# Reshaping a nanobody against an ABM domain-containing protein

The target is an ABM domain-containing protein: MLHVPAYITAKPGMREAVLREFRANMPDVHAEEDCIEYVPVVDLPAFGPSQTELGPDTFVVVEKWASPEALRAHAVAPHMRAYSEGTADMIETRVIHVLSPL

The starting binder is a nanobody: QLQLVESGGGLVQAGGSMRLSCAASGTLDIVLMGWHRQAPGKQRELVARIKDGRTLYDDSVKGRFTISRDNTKNTVYLQMNSLKVEDTAVYYCAALVRPDPDNPYRYAKYWGQGTQVTVSS

Predicted complex (target, then binder):
Amino acid sequence: MLHVPAYITAKPGMREAVLREFRANMPDVHAEEDCIEYVPVVDLPAFGPSQTELGPDTFVVVEKWASPEALRAHAVAPHMRAYSEGTADMIETRVIHVLSPL
Amino acid sequence: QLQLVESGGGLVQAGGSMRLSCAASGTLDIVLMGWHRQAPGKQRELVARIKDGRTLYDDSVKGRFTISRDNTKNTVYLQMNSLKVEDTAVYYCAALVRPDPDNPYRYAKYWGQGTQVTVSS
């Protein structure tokens, strides 16, 4: 079981365009055999002062994968290549952590 | 829930053709249908899938295999041409559904029982 928070920062004004492509790709990711969780999340509005905000250009993908092998297979899947090519000009940075639960 | 019934497998000579069918029964919203295969001692791998009329193929079958879907019958087909011994595997139909109309981010996967395809030289 792996936990993967992926911080995706779009170029200014482009987050919704990236999310549109992300959502179109979600069925293909969820069809992967060992995908357990794969969901985009954004700031909860007006939560309060304890929240450190991601900002309007960032979304996080909350992922769970059964194994490192599953995550590696995901990274090279044809639908991921197509998604990456279609969004490359819209994304500024990606920060990905591959985490093991304690 | 959803049931998937594959048919059309069997023995075929190299260079030959075969058509697999998979019928889905149930009332769930089917987002995606596809075919996977598992050769002896290997992990199950994607062969082809169709989503909103758009197809995706593994590189090893591109140009030889064609996936199509009849939405009126909830049936997906895999036309396999120019078959090679390396195509020998158990072929599984797969469907991805949205089980909860109130949660567009939740999916469920369903698998058929598999059908054997054997390509002899």
């Amino acid at each position: 079981m792996l936990h993967v928070p992926a911080y995706i920062t779009a170029k200014p004004g482009m987050r919704e365009a990236v999310l549109r492509e992300f959502r179109a790709n979600m069925p293909d990711v969820h069809a992967e055999e060992d995908c357990i969780e794969y969901v985009p999340v954004v700031d909860l509005p007006a939560f309060g002062p304890s929240q450190t905000e991601l900002g309007p250009d960032t979304f996080v993908v909350v992922e769970k994968w059964a194994s490192p092998e599953a995550l590696r297979a995901h990274a090279v899947a044809p639908h991921m290549r197509a998604y990456s090519e279609g969004t490359a000009d819209m994304i500024e940075t990606r920060v990905i952590h591959v985490l093991s639960p304690l | 829930q959803l049931q998937l019934v594959e048919s059309g497998g069997g023995l075929v000579q190299a260079g030959g053709s075969m058509r697999l069918s998979c019928a889905a029964s149930g009332t769930l919203d089917i987002v995606l249908m596809g075919w996977h295969r598992q050769a002896p001692g290997k992990q199950r791998e994607l062969v082809a899938r169709i989503k909103d009329g758009r197809t995706l193929y593994d590189d090893s079958v591109k140009g030889r295999f064609t996936i199509s879907r009849d939405n009126t019958k909830n049936t997906v087909y895999l036309q396999m041409n120019s078959l090679k011994v390396e195509d020998t595997a158990v072929y599984y139909c797969a469907a991805l559904v949205r089980p909860d109309p109130d949660n567009p981010y939740r999916y469920a996967k369903y698998w058929g029982q598999g059908t054997q395809v054997t390509v002899s030289s």

The site centers on a helical stretch of the target that includes Met26, Pro27, Asp28, His30 and Ala31, with Glu33 in a loop, Pro40 on a strand and Pro78 on another helix. Binder Val31, Leu32, Leu96 and Tyr107 gather around target Pro27, while binder Arg49 and Lys51 form salt bridges with target Asp28. Numbering is sequential along each chain, with no antibody scheme.

Nothing here is measured: the structures are predicted, and each substitution's effect is inferred from calculation. Each mutant is built on and compared with the incumbent, the best design so far.

## L32F

With L32F in CDR1, predicted affinity falls sharply. The leucine lies against target Pro27, Asp28 and Ala31. A rigid ring may be too bulky there, but the mutant yields no reliable pose to inspect.

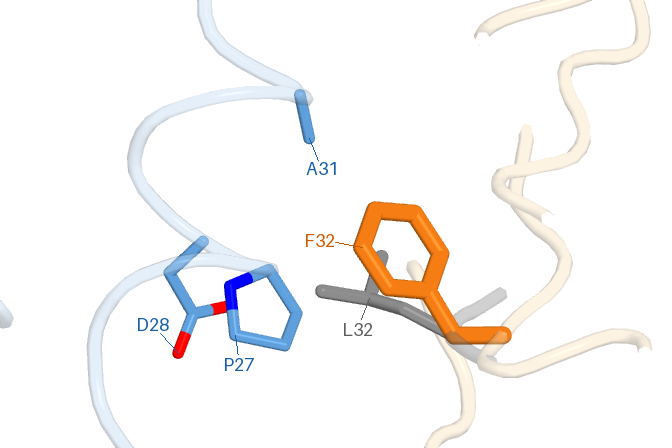
L32F beside target Pro27, Asp28 and Ala31, with the old side chain gray, the new one orange and target residues blue. Each close-up shows one of several predicted models, with close polar atoms joined by dashes; the description keeps to bonds found in a majority of the models.

## L32F, R49Y, K51M and Y105W

The combination of L32F, R49Y, K51M and Y105W is strongly disfavored by the calculation. It cannot be placed with confidence, and it lacks both positive charges that paired with target Asp28. Since L32F is costly alone, the other substitutions cannot be judged separately.

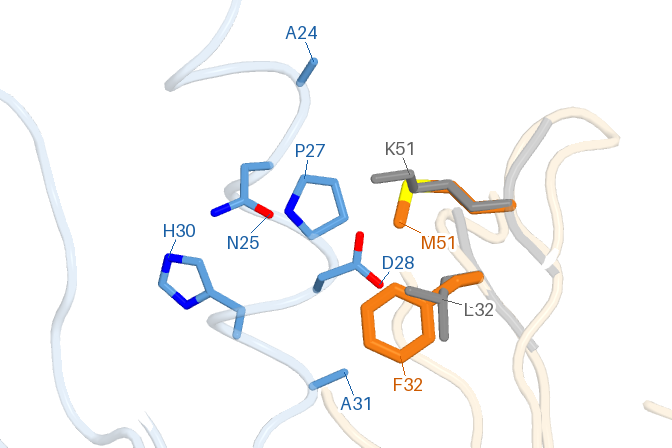
L32F and K51M laid onto the earlier pose, near target Ala24, Pro27, Asp28 and Ala31.

## L96V

Predicted affinity rises with L96V in CDR3, and this mutant becomes the incumbent. Valine keeps the leucine's contacts with target Pro27 and His30 and adds Ala31. The shorter side chain may let the helix settle closer to the binder.

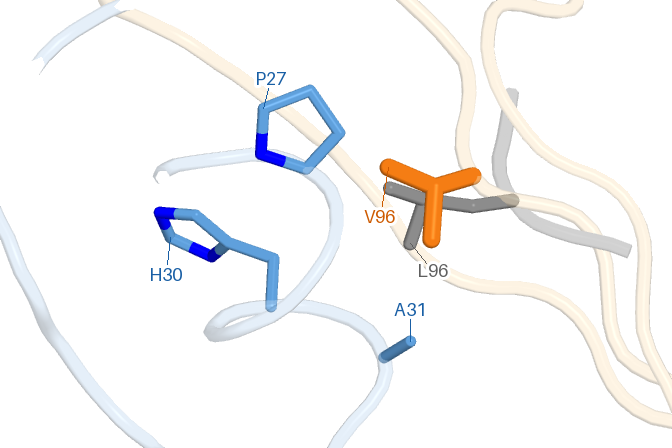
L96V with target Pro27, His30 and Ala31.

## K51P

The K51P mutant, altered in CDR2, is predicted to bind much more weakly. The lysine hydrogen-bonds to the backbone of target Ala24, rests on Pro27 and pairs with Asp28. Proline, lacking both reach and charge, makes no lasting contact with the target.

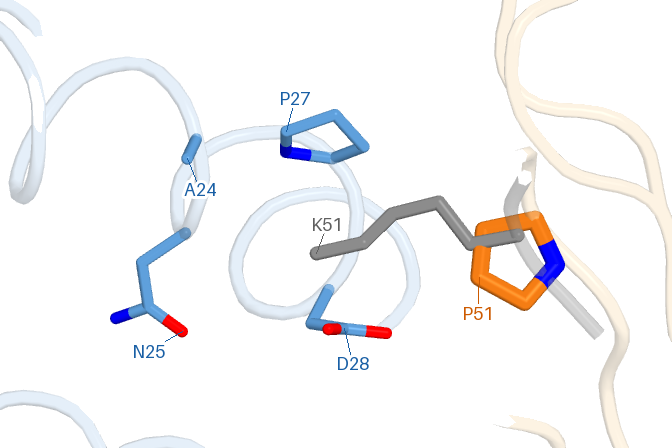
K51P with target Ala24, Asn25, Pro27 and Asp28.

## L56I, V96L and D102S

Together, L56I, V96L and D102S are predicted to diminish binding. Binder Ile56 gives up target Pro78 and only grazes Asp28, the restored Leu96 loses target Ala31, and position 102 stays out of contact. Among other shifts, binder His36 gains a hydrogen bond to target Glu33, apparently too little to offset the lost packing.

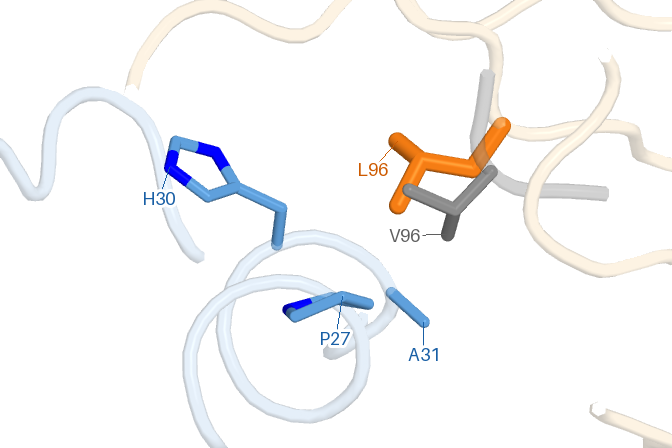
V96L with target Pro27, His30 and Ala31.

## P101A, Y107F, A108L and K109L

The calculation favors the CDR3 set P101A, Y107F, A108L and K109L, and all four are carried forward. Binder Phe107 covers target Met26, Pro27 and His30 as the tyrosine did, while positions 101 and 108 make no persistent contact. Binder Leu109 still touches target Ala31 but sacrifices the lysine's hydrogen bonds to the backbone of His30, Glu32 and Glu33. These contacts do not explain the gain, and no single substitution can be credited.

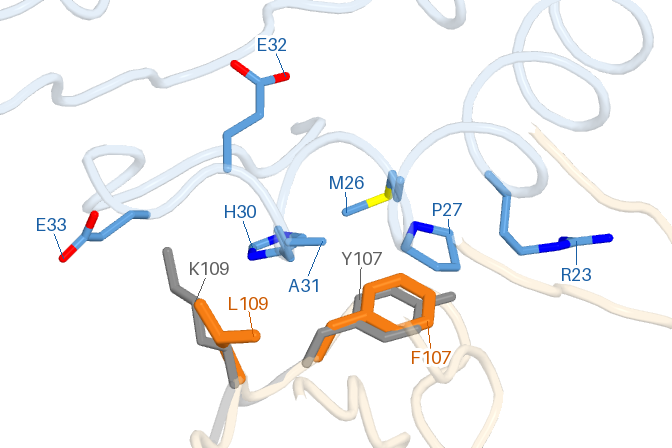
K109L and Y107F with target Met26, Pro27, His30, Ala31, Glu32 and Glu33.

## R49E

R49E in CDR2 lowers predicted affinity steeply. The arginine forms a salt bridge with target Asp28, so glutamate would set one acid against another. Lost attraction and added repulsion are the likely causes, though no dependable pose emerges.

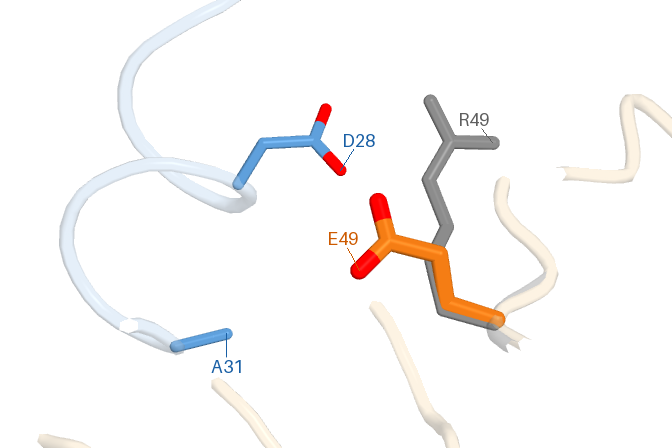
R49E laid onto the earlier pose, beside target Asp28 and Ala31.

## V31W, P104E, Y105A and L109R

A mutant carrying V31W, P104E, Y105A and L109R is predicted to bind far more weakly. In the incumbent, Val31 meets target Pro27, Pro104 brushes target Arg23, Tyr105 spans target Arg23, Met26 and Pro40, and Leu109 meets target Ala31. With all of these altered and the pose uncertain, the loss cannot be apportioned.

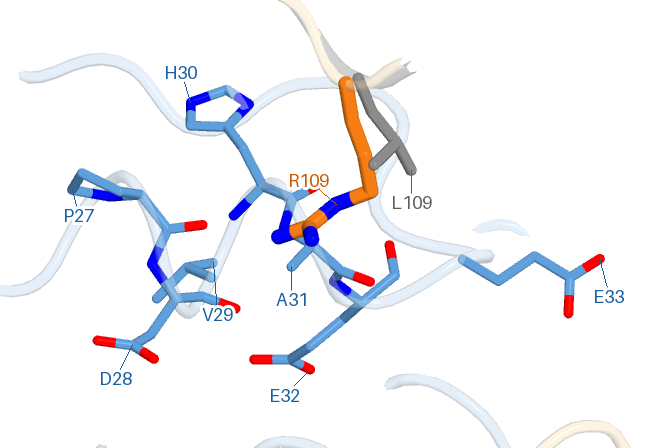
L109R laid onto the earlier pose, near target His30, Ala31, Glu32 and Glu33.

## R98T

R98T leaves predicted affinity essentially unchanged, and the incumbent stays. Neither arginine nor threonine at this CDR3 position engages the target consistently, which fits the neutral result.

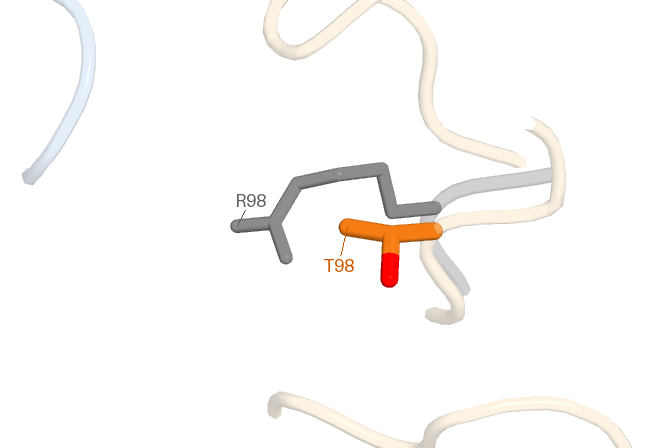
R98T, with no target residue near enough to draw.

## L32F on the incumbent

In this newer background, L32F is heavily disfavored by the calculation. The ring reaches target Ala31 as well as the leucine's partners, Pro27 and Asp28. However, binder Lys51 comes off target Pro27, and binder Val96 off target His30. The larger residue seems to make room at its neighbors' expense.

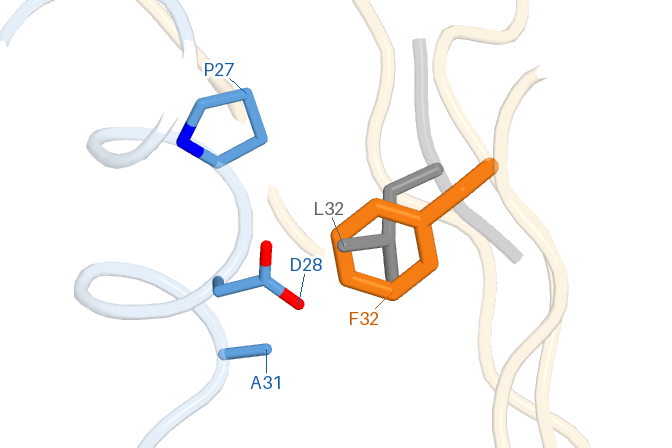
L32F with target Pro27, Asp28 and Ala31.

## P99V, D102S and F107Y

Predicted affinity falls a long way with P99V, D102S and F107Y. The binder shifts on the target: position 107 leaves target Met26, Pro27 and His30, and binder Val96 also loses His30. Positions 99 and 102 hold no stable contact before or after. Earlier designs accommodate Tyr107, so removing the proline may have reshaped CDR3, but this mutant does not isolate that effect.

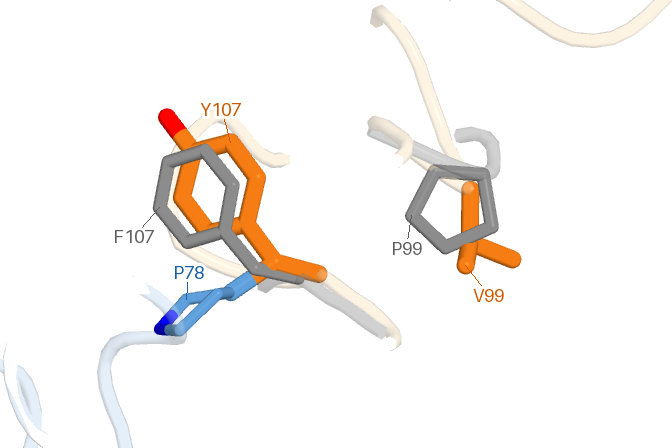
F107Y and P99V with target Pro78, the old binder laid onto the new pose.

## K51V, V96N and Y105L

Combining K51V, V96N and Y105L is predicted to diminish binding greatly. There is no trustworthy pose, so only chemistry can guide us. Binder Val51 cannot form a salt bridge with target Asp28, Asn96 would bring a polar amide to target Pro27, and Leu105 offers less surface than the ring it replaces.

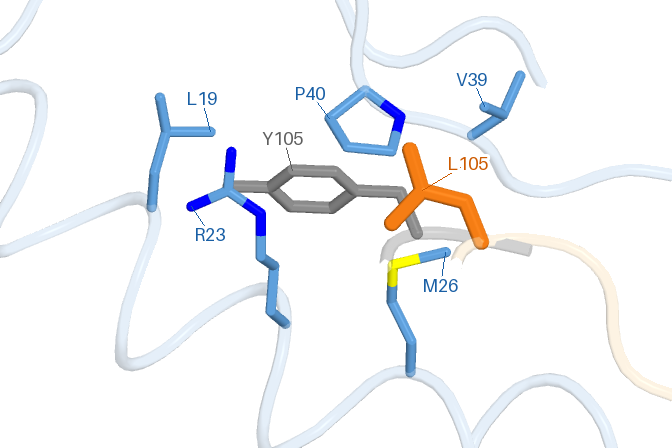
Y105L with target Leu19, Arg23, Met26, Val39 and Pro40.

## L109Y

L109Y brings a large drop in predicted affinity. The leucine sits against target Ala31, where a tyrosine ring may not fit. That remains a guess, because the mutant's placement is unresolved.

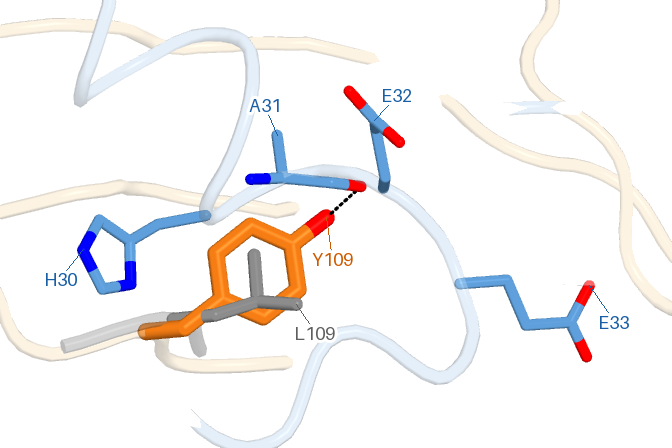
L109Y with target His30, Ala31, Glu32 and Glu33.

## L32F, V96L and F107Y

The calculation strongly disfavors L32F, V96L and F107Y together. Each enlarges a side chain that touches target Pro27, so crowding is plausible, although no convincing pose is found. L32F alone could account for a large loss.

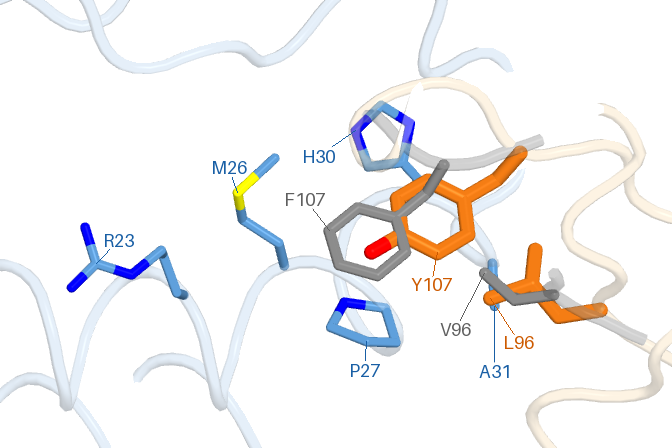
V96L and F107Y with target Arg23, Met26, Pro27, His30 and Ala31.

## D29P, L56F and R98T

With D29P, L56F and R98T, the nanobody is predicted to bind more tightly and becomes the incumbent. Binder Phe56 rests on target Pro78 as the leucine did, positions 29 and 98 have no regular target partner, and binder Val96 loses target His30. The contacts offer no clear explanation. An aromatic face may suit Pro78, or the new proline may stiffen CDR1, but neither is tested alone.

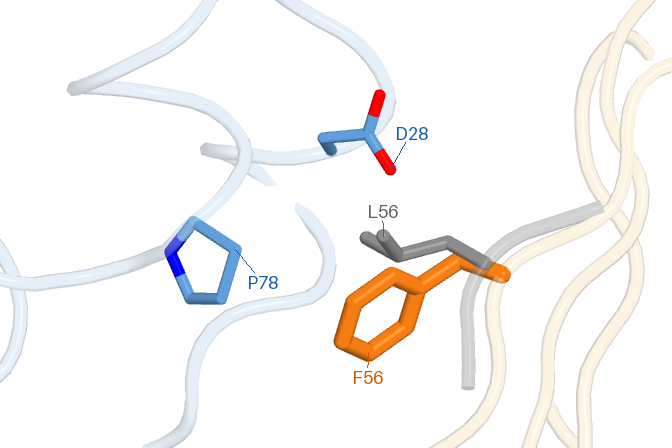
L56F with target Asp28 and Pro78.

## Y105A

Y105A by itself cuts predicted affinity severely. The tyrosine lies across target Arg23, Met26 and Pro40, whereas alanine only skims Met26, Val39 and Pro40. Binder Pro104 also loses target Arg23, suggesting that the ring helps seat this part of CDR3. Binder Val96 regains target His30, evidently without compensating.

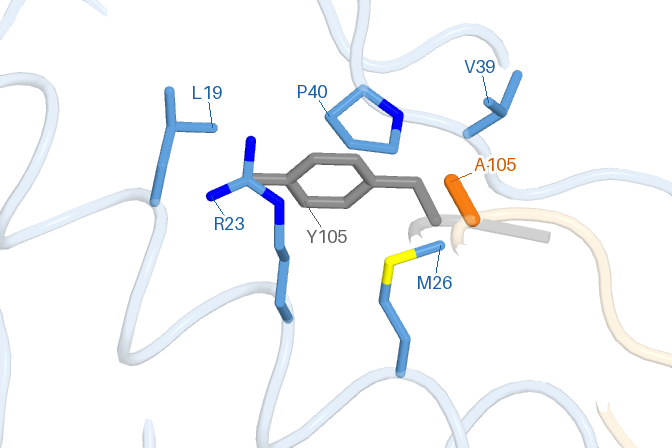
Y105A with target Leu19, Arg23, Met26, Val39 and Pro40.

## Y105H

The Y105H mutant is predicted to bind much more weakly. Histidine keeps target Arg23 but loses Met26 and Pro40. Again binder Pro104 parts from target Arg23 while binder Val96 recovers target His30. A smaller, more polar ring appears unable to cover this patch.

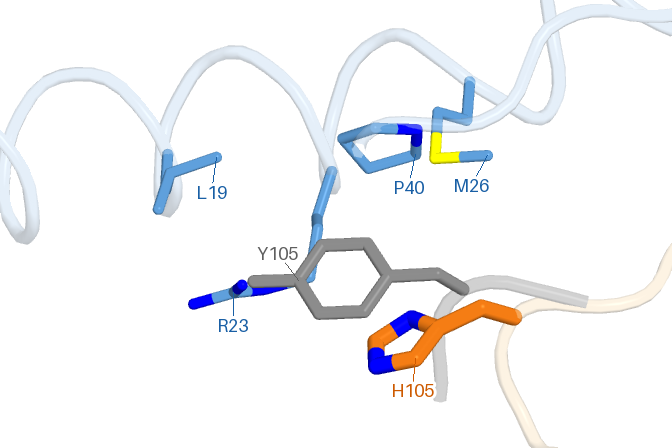
Y105H with target Leu19, Arg23, Met26 and Pro40.

## The final design

The best design overall carries D29P, L56F, L96V, R98T, P101A, Y107F, A108L and K109L: QLQLVESGGGLVQAGGSMRLSCAASGTLPIVLMGWHRQAPGKQRELVARIKDGRTFYDDSVKGRFTISRDNTKNTVYLQMNSLKVEDTAVYYCAAVVTPDADNPYRFLLYWGQGTQVTVSS

Its predicted affinity is far above that of the starting nanobody, and its interface is modelled with confidence.

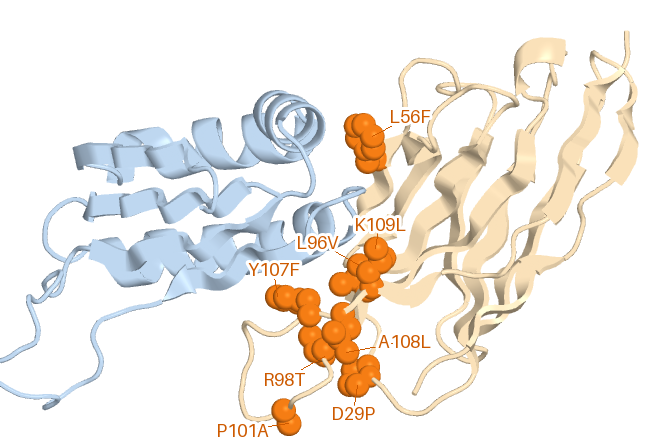
The final complex, target pale blue and binder pale orange, with side chains that differ from the start as orange spheres.

## What this target wants

The predictions favor a close-fitting nonpolar surface around target Pro27 and Ala31, supplied by binder Val31, Leu32, Val96 and Leu109, with Phe107 extending along the helix. Moderate size seems to matter: valine is preferred to leucine at 96, and phenylalanine at 32 and tyrosine at 109 are both strongly disfavored.

Opposite target Asp28, they favor the long, positively charged binder residues Arg49 and Lys51, the latter also reaching the backbone of target Ala24. An acid at 49 or a proline at 51 is best avoided.

Over target Arg23, Met26 and Pro40, they favor the broad ring of binder Tyr105, which neither alanine nor histidine replaces. Binder Phe56 against target Pro78 also belongs to the preferred design, although, like Phe107 and Leu109, it arrives with other substitutions and its own share of the predicted gain is unknown.